# Fitting an antibody to an acidic helical face of TSR2

The chemical problem was to cover a surface where aromatic and aliphatic side chains lay among carboxylates and amides. Nonpolar groups gain from burial, whereas polar groups need new partners when they lose their water. This site, on the helices and loops of the pre-rRNA-processing protein TSR2 homolog from Strongyloidea, presented both kinds to an antibody Fv. Every structure and binding outcome here was computed, and nothing was measured.

Target: MASETVYPQEWKQVVDRVIVSWSGYQLGVDFSSGGPETLAKDEWFKEVVAEYIFTARGLKAEDLEDWLNNVLYTEFNLILEDDSVYPTAVFFLEALGYV

Starting Fv: VH: DVQLQESGPSLVKPSQTLSLTCSVTGDSVASHQWSWIRKFPGNRLEYMGYVNNSGSTGYNPSLKSRISITRDTSKNQYYLDLNSVTTEDTATYYCANQSFSYWGQGTLVTVSA VL: DIVLTQSPATLSVTPGNSVSLSCRASQSVKHNVHWYQQKSHESPRLLIKFTRFRASGIPSRFSGSGSGTDFTLSINSVETEDFGMYFCQQIDKLPPTFGGGTKLEIK

Computed backbone of the complex, before any changes:
């Protein structure tokens, strides 16, 4: 079945690379912080981050930071205290500009 | 496979403490956040509170003086105590995980003289 | 507390037709709404997370949309197993609050 996502696969590849390089997040995945379905949630997270950022209108880094924190808390029981969420949000929005 | 199951008495007298147990299998009570929710007659749902992996709690302000949620990680269980109940506390009580993807089957508790 | 108002209270539909269920919040809850189905004598079943993202195992005929204060659950081509109660929930502010529900019934 052909992909019917609302975003180009080039954007998905960027999102995947950023998330895989996100050490605080990856530590949470390694410790199964989302419970027994953490690996499935990791795949889900990459999909929803790609879709949310690509389709949102007027999304600012602060708004994306808030959304990321809510998803990380609710799904992964993860509160990142390394101050990485805001810079990651900024990086996503800057990267979107080159897609 | 994660499963949650509520247990406890189905009948409680007014002014007493309603006490329920949630037994969890397939996941660790020690590692995550766990919640209690209740459904009143007439289909109104109310979030009651949680206990998290550090043992900290957060409660619905409407229940703050009456509610206590605790856990026993060695038994993989967490608990609800609701003090000074009235007939208005008659409801089906559910336990649920943090993401609300797993719920117990629910237990009806009737508060009656 | 944030009040969620669901409408209509009851929605009658012939199987095969499509429906939309409304949930309105008393203040912005951003994109932080979940949707549930609950059938008689069952526990709630999570359908949609964070406004628009289907939970695991949920058929694609279920979709969510909205933001801020106005949210919609859409069911494309309703099937007989879809009849029951539907609830929205906000998870933006503590305590999480639920809507009063919409009953989906056969026409």
């Amino acid at each position: 079945m052909a992909s019917e996502t609302v975003y180009p696969q080039e954007w998905k590849q960027v999102v995947d690379r950023v998330i895989v390089s996100w050490s605080g997040y990856q530590l949470g995945v390694d410790f199964s912080s989302g419970g027994p379905e953490t690996l499935a949630k990791d795949e889900w997270f990459k999909e929803v981050v790609a879709e949310y950022i690509f389709t949102a209108r007027g999304l600012k880094a602060e708004d994306l930071e808030d959304w990321l924190n809510n998803v990380l808390y609710t799904e992964f029981n993860l509160i990142l205290e390394d101050d990485s969420v805001y810079p990651t949000a900024v990086f996503f929005l800057e990267a979107l500009g080159y897609v | 496979d994660v499963q949650l199951q509520e247990s406890g008495p189905s009948l409680v007298k007014p002014s007493q403490t309603l006490s329920l147990t949630c037994s969890v299998t397939g996941d660790s009570v020690a590692s995550h956040q766990w919640s209690w929710i209740r459904k009143f007659p007439g289909n109104r749902l109310e979030y009651m509170g949680y206990v998290n992996n550090s043992g900290s709690t957060g409660y619905n302000p409407s229940l703050k003086s009456r509610i206590s949620i605790t856990r026993d990680t060695s038994k993989n269980q967490y608990y609800l105590d609701l003090n000074s109940v009235t007939t208005e506390d008659t409801a089906t009580y559910y336990c649920a995980n943090q993401s609300f993807s797993y719920w117990g089957q629910g237990t009806l508790v009737t508060v009656s003289a | 507390d944030i009040v969620l108002t669901q409408s209509p209270a009851t929605l009658s539909v012939t199987p095969g037709n499509s429906v939309s269920l409304s949930c309105r919040a008393s203040q912005s809850v951003k994109h932080n709404v979940h949707w549930y189905q609950q059938k008689s004598h069952e526990s709630p079943r999570l359908l949609i997370k964070f406004t628009r993202f289907r939970a695991s195992g949920i058929p694609s005929r279920f979709s969510g949309s909205g933001s801020g204060t106005d949210f919609t659950l859409s069911i494309n081509s309703v099937e007989t197993e879809d009849f029951g109660m539907y609830f929205c929930q906000q998870i933006d502010k503590l305590p999480p609050t639920f809507g009063g529900g919409t009953k989906l019934e056969i026409k």

H: and L: mark the binder's heavy and light chains, each numbered sequentially, and target residues have no prefix. Each round edited the template, meaning the best design up to that point.

## CDR-L2 and the patch around W44

In round 1, the binder bearing H:H32E + L:F50E + L:I91V was predicted to engage the target far less tightly than the starting template. The ring of L:F50 had rested against W44, N70, V71, T74 and E75, and H:H32 had hydrogen-bonded to the S33 backbone, while L:I91 had only grazed the surface. The variant could not be placed reliably. A carboxylate near E75 was a plausible liability, but the three edits could not be separated.

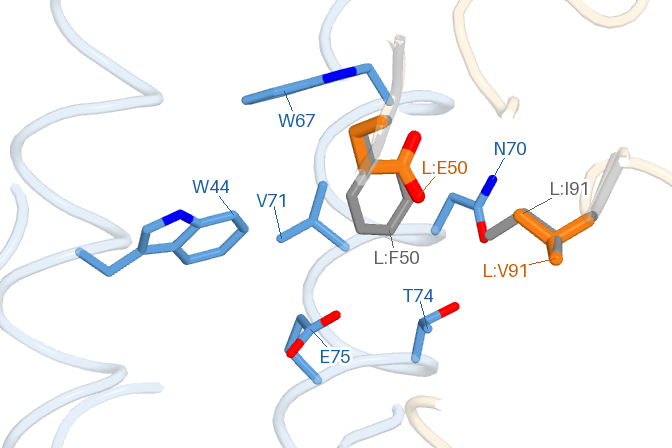
L:F50E + L:I91V are overlaid on the template's pose near W44, N70, T74 and E75, with old side chains gray, new ones orange and target residues blue. Here and below, any dashes link polar atoms that lie close in one sampled model; the description keeps to bonds found in a majority of the models.

In round 2, the predicted affinity of H:D27S + H:Y50V + L:F50L sank far below the template's. H:D27 had leaned on P36, and H:Y50 had brushed Y73. Leucine kept L:50 nonpolar, yet again no dependable pose emerged, hinting that hydrophobicity alone might not replace the ring.

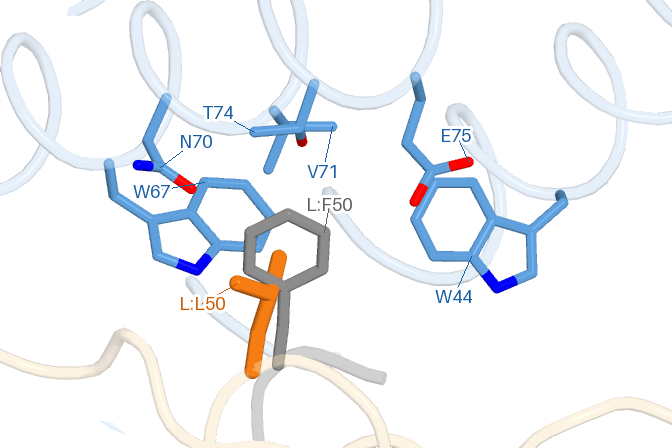
L:F50L is shown with W44, W67, N70, V71, T74 and E75.

In round 3, L:F50L + L:I91T greatly weakened predicted binding. The model again found no convincing placement. Since L:I91 had scarcely reached N70 and T74, the likelier cause was the loss of phenylalanine's broad, flat face. The starting design remained the template.

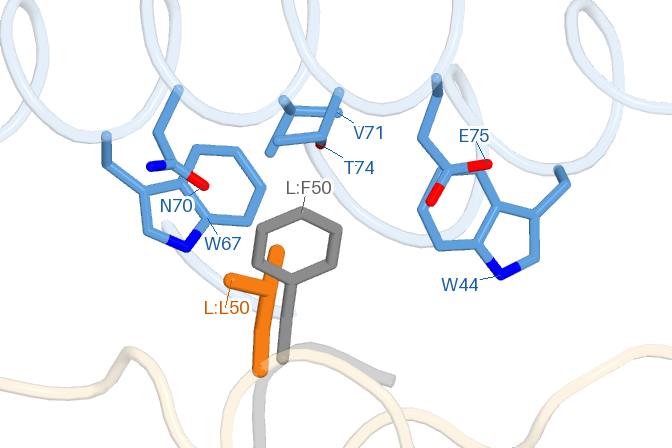
L:F50L is drawn beside the patch that includes W44, V71 and T74.

## The heavy-chain loops and the light-chain rim

Round 4 examined H:H32Q + H:S101D, and the result was a predicted gain in binding. Glutamine kept histidine's hydrogen bond to the S33 backbone but gave up its contact with G35. Aspartate replaced an unengaged serine and put a negative charge near E75, while H:Q98 lost its hydrogen bond to N77. These contacts did not explain the gain. Both edits entered the template.

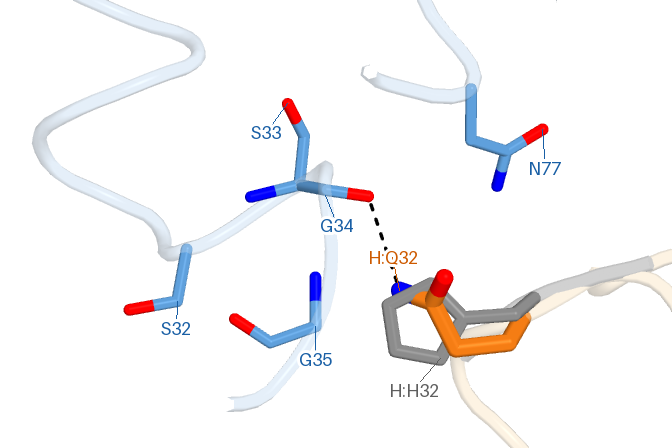
H:H32Q is shown with S32, S33, G34, G35 and N77.

In round 5, the binder bearing L:H31N was expected to hold the target about as tightly as the template did. Asparagine still lay against Y52 but lacked histidine's hydrogen bond, suggesting that this bond contributed little. The edit was not kept.

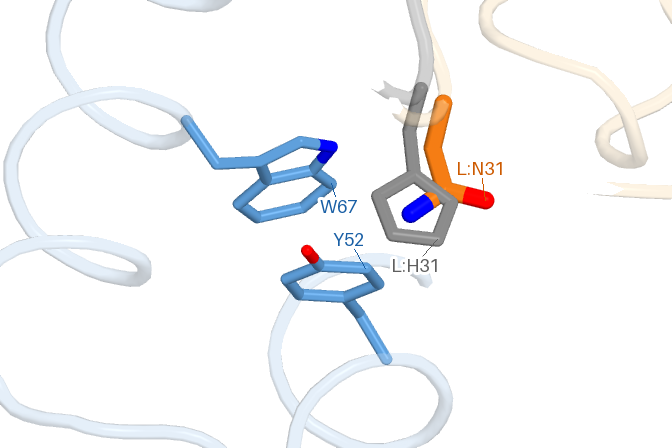
L:H31N appears next to Y52 and W67.

In round 6, the computed affinity of H:Q98L + L:D92Y fell far below the template's. H:Q98 had hydrogen-bonded to the Y73 backbone and touched N77, whereas leucine offered only packing against Y73. Tyrosine at L:92 removed a like charge near D66 but merely skimmed N70. The bond from H:Q32 to S33 also vanished, as did packing by H:Y102 on E37 and by L:F50 on T74, suggesting a disturbance across both chains.

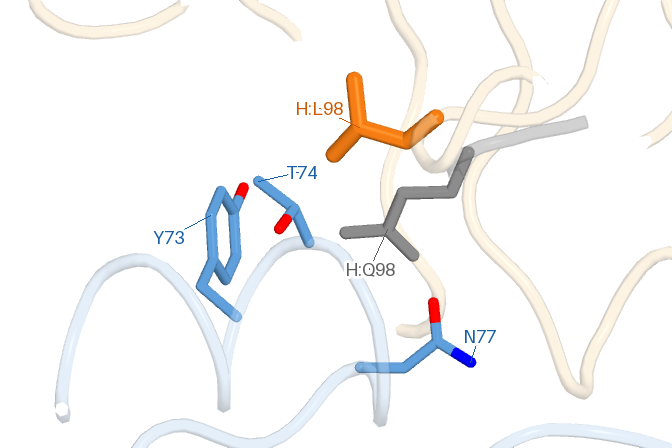
H:Q98L is shown with Y73, T74 and N77.

In round 7, H:Q33E + L:D92Y weakened modelled binding. Glutamate kept the hydrogen bond to Y73 and added packing, while the tyrosine only brushed D66 and N70. H:S31 and H:Q98 regained bonds to N77, but H:Q32 lost its bond to S33, and H:D1 came near the like-charged E37. Those costs may have outweighed the new contacts, and the template stayed as it was.

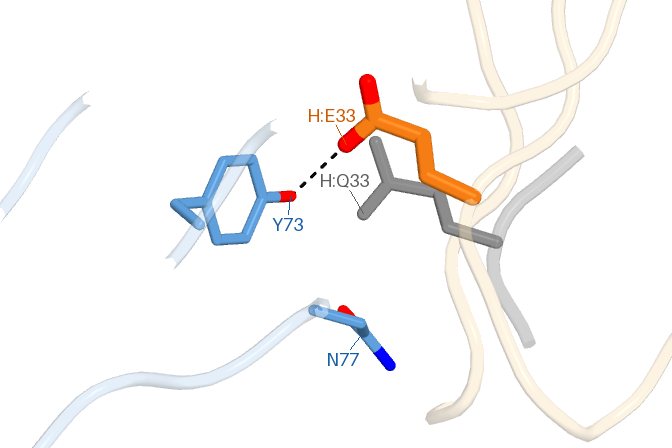
H:Q33E is drawn with Y73 and N77.

## CDR-L2 and the helix carrying E51

Round 8 tested L:H31Y + L:F50L + L:R52D, and the result was a large predicted loss of binding. L:R52 had formed a salt bridge with E51 and a hydrogen bond to T55, and L:H31 had bonded to Y52. Aspartate might have repelled E51, but with the L:F50 ring also gone and no trustworthy pose, the cause stayed unresolved.

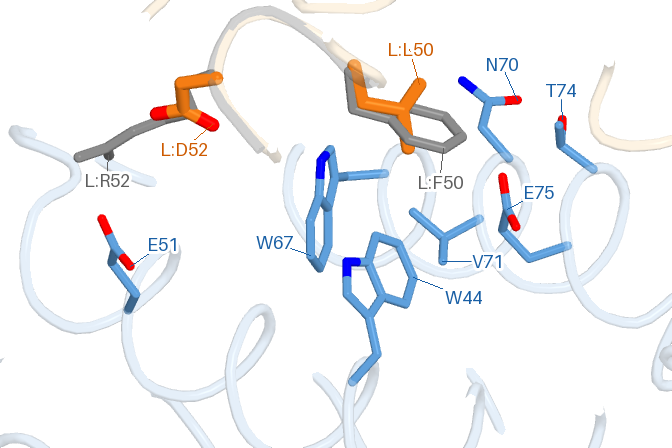
L:F50L + L:R52D are overlaid on the template's pose near W44, E51, V71 and E75.

In round 9, the binder bearing H:Q32L + L:F53W was predicted to engage far less tightly than the template. Leucine traded the S33 backbone bond for contact with N77. Tryptophan kept phenylalanine's contacts with V48, Y52 and W67, and exchanged packing against E51 for a hydrogen bond. Elsewhere, H:Q98 bonded to N77 and H:D101 approached the acidic E37. The lost backbone bond, the repulsion or the bulkier ring could each have contributed.

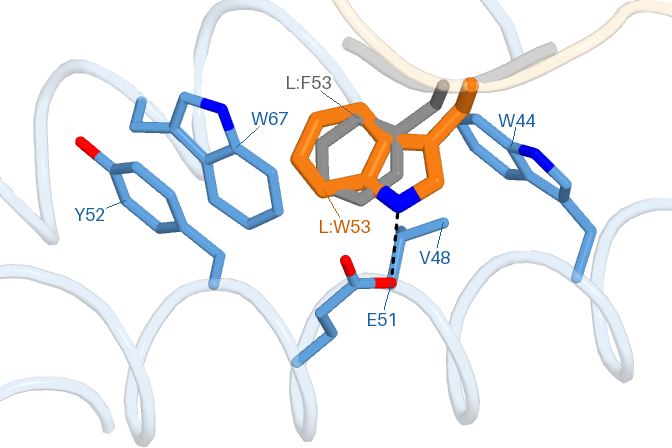
L:F53W is shown among W44, V48, E51, Y52 and W67.

In round 10, the expected affinity of H:S99I + L:F53M dropped far below the template's. The small, polar H:S99 had sat against E75, where isoleucine might have crowded the carboxylate. Flexible methionine might also have covered V48 and Y52 less well than a ring. No reliable pose was available to check either idea.

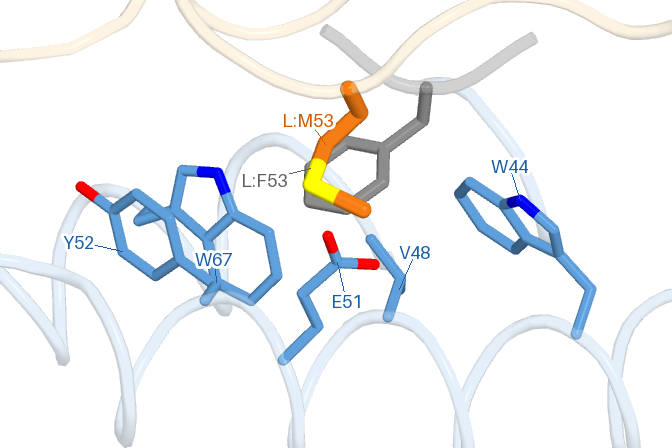
L:F53M appears with W44, V48, E51, Y52 and W67.

In round 11, H:G26I + H:N53T + L:F50L sharply weakened predicted binding. H:G26 had just reached P36, and H:N53 had hydrogen-bonded to N77. Like every variant lacking L:F50, this one could not be positioned with confidence. That recurrence implicated the ring, although it was never changed alone.

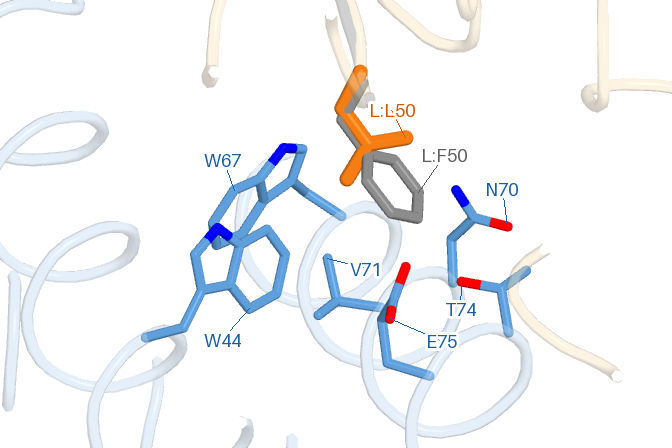
L:F50L is shown near W44, N70, V71, T74 and E75.

## Around P36, Y73 and D66

Round 12 examined H:D27N + H:D101S + L:I91L, and predicted binding was roughly at parity with the template. Asparagine preserved the contact with P36, and leucine gave up a faint touch on T74. Serine removed the like charge near E75, while H:S99 lost contact with E75 and H:V2 with P36. Undoing H:S101D without evident cost hinted that H:H32Q had mattered more in round 4, though the accompanying edits clouded that inference. None of these edits was kept.

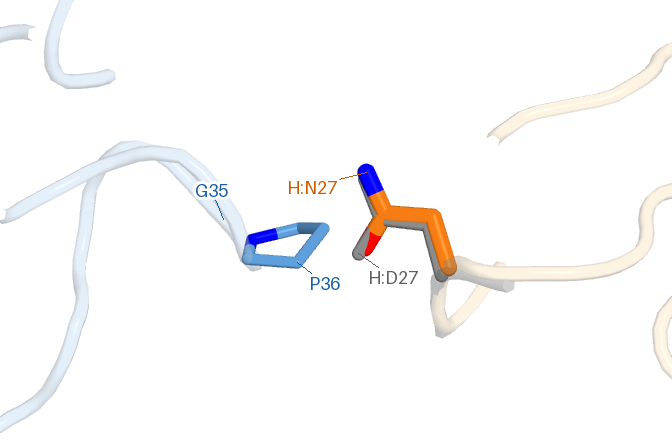
H:D27N is drawn beside G35 and P36.

In round 13, the binder bearing only H:Q98L was predicted to hold the target far less tightly than the template did. Leucine again replaced a hydrogen bond to the Y73 backbone with simple packing. H:Q32 lost its bond to S33 and L:F50 its contact with T74, and new contacts from H:Q32 to G35 and H:Q33 to Y73 did not compensate. This edit alone sufficed for a large loss, perhaps because the amide helped seat the whole Fv.

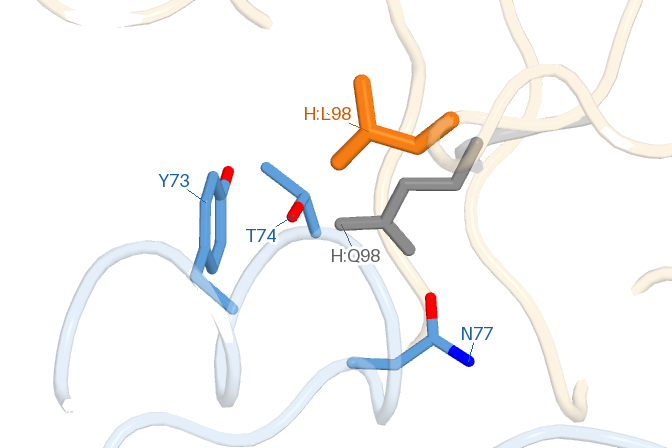
H:Q98L appears alongside Y73, T74 and N77.

In round 14, the predicted affinity of H:S31L rose above the template's. Serine and leucine both made only glancing contact with N77, so the contacts offered no explanation. The edit joined the template.

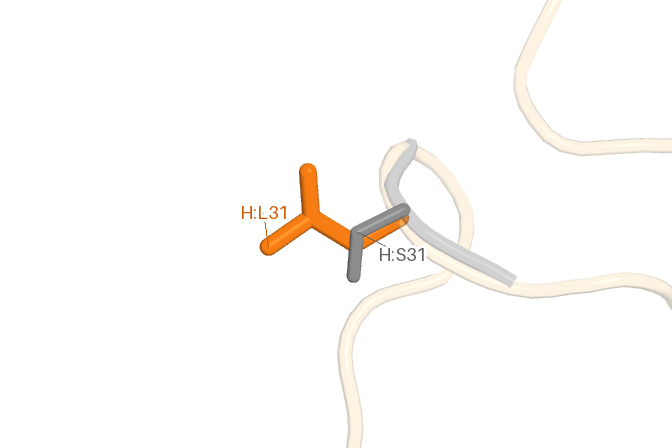
H:S31L is shown with no target residue close enough to draw.

In round 15, L:V29A + L:R52Q + L:D92Y strengthened predicted binding. Glutamine surrendered arginine's salt bridge and its bond to T55, but hydrogen-bonded to E51. Tyrosine replaced a like charge near D66 and, this time, both bonded to that residue and lay against it. L:29 made no steady contact in either form, while the L:H31 backbone gained a bond to W67. Because L:D92Y had also appeared in two losses, any benefit may have depended on its companions. All three edits were kept.

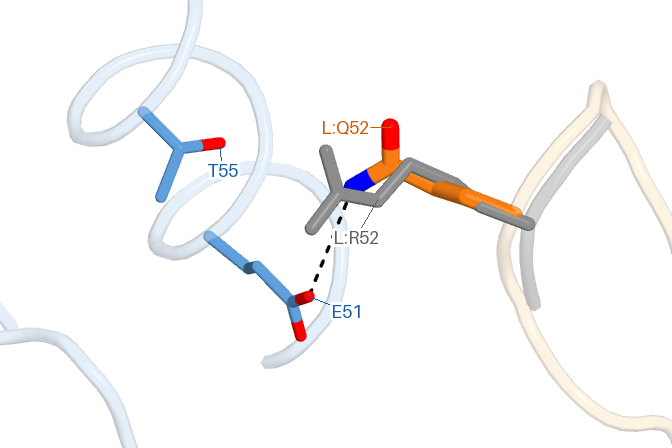
L:R52Q is shown with E51 and T55.

## The whole interface

The best design carried H:S31L + H:H32Q + H:S101D + L:V29A + L:R52Q + L:D92Y. It was predicted to bind far better than the starting Fv, with a confidently modelled interface.

Final Fv: VH: DVQLQESGPSLVKPSQTLSLTCSVTGDSVALQQWSWIRKFPGNRLEYMGYVNNSGSTGYNPSLKSRISITRDTSKNQYYLDLNSVTTEDTATYYCANQSFDYWGQGTLVTVSA VL: DIVLTQSPATLSVTPGNSVSLSCRASQSAKHNVHWYQQKSHESPRLLIKFTQFRASGIPSRFSGSGSGTDFTLSINSVETEDFGMYFCQQIYKLPPTFGGGTKLEIK

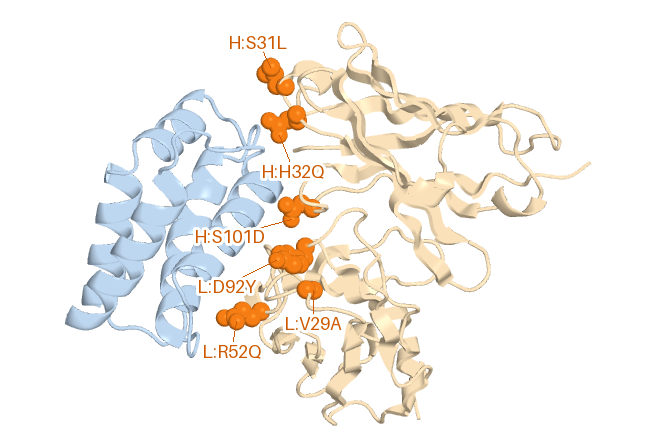
The final complex is shown with the target pale blue, the binder pale orange and side chains that differ from the start as orange spheres.

The predictions favored phenylalanine at L:50, spanning W44, V71 and T74, and more tentatively at L:53, over V48 and Y52. In the heavy chain they favored amides that reached the target's backbone, most clearly H:Q98 at Y73 and probably H:Q32 at S33, along with an unexplained preference for leucine at H:31. The target's acids were met by lysines at L:30 and L:49, which were never varied, and by neutral hydrogen-bond donors at L:52, L:92 and H:102, so not every carboxylate needed a salt bridge.

The predictions argued against trading the backbone-binding amides for leucine or replacing either phenylalanine. New acids at H:32, H:33, L:50 and L:52 appeared only in losing combinations, although one at H:101 was tolerated. Overall, they favored flat rings over the nonpolar patches and well-placed polar partners around them.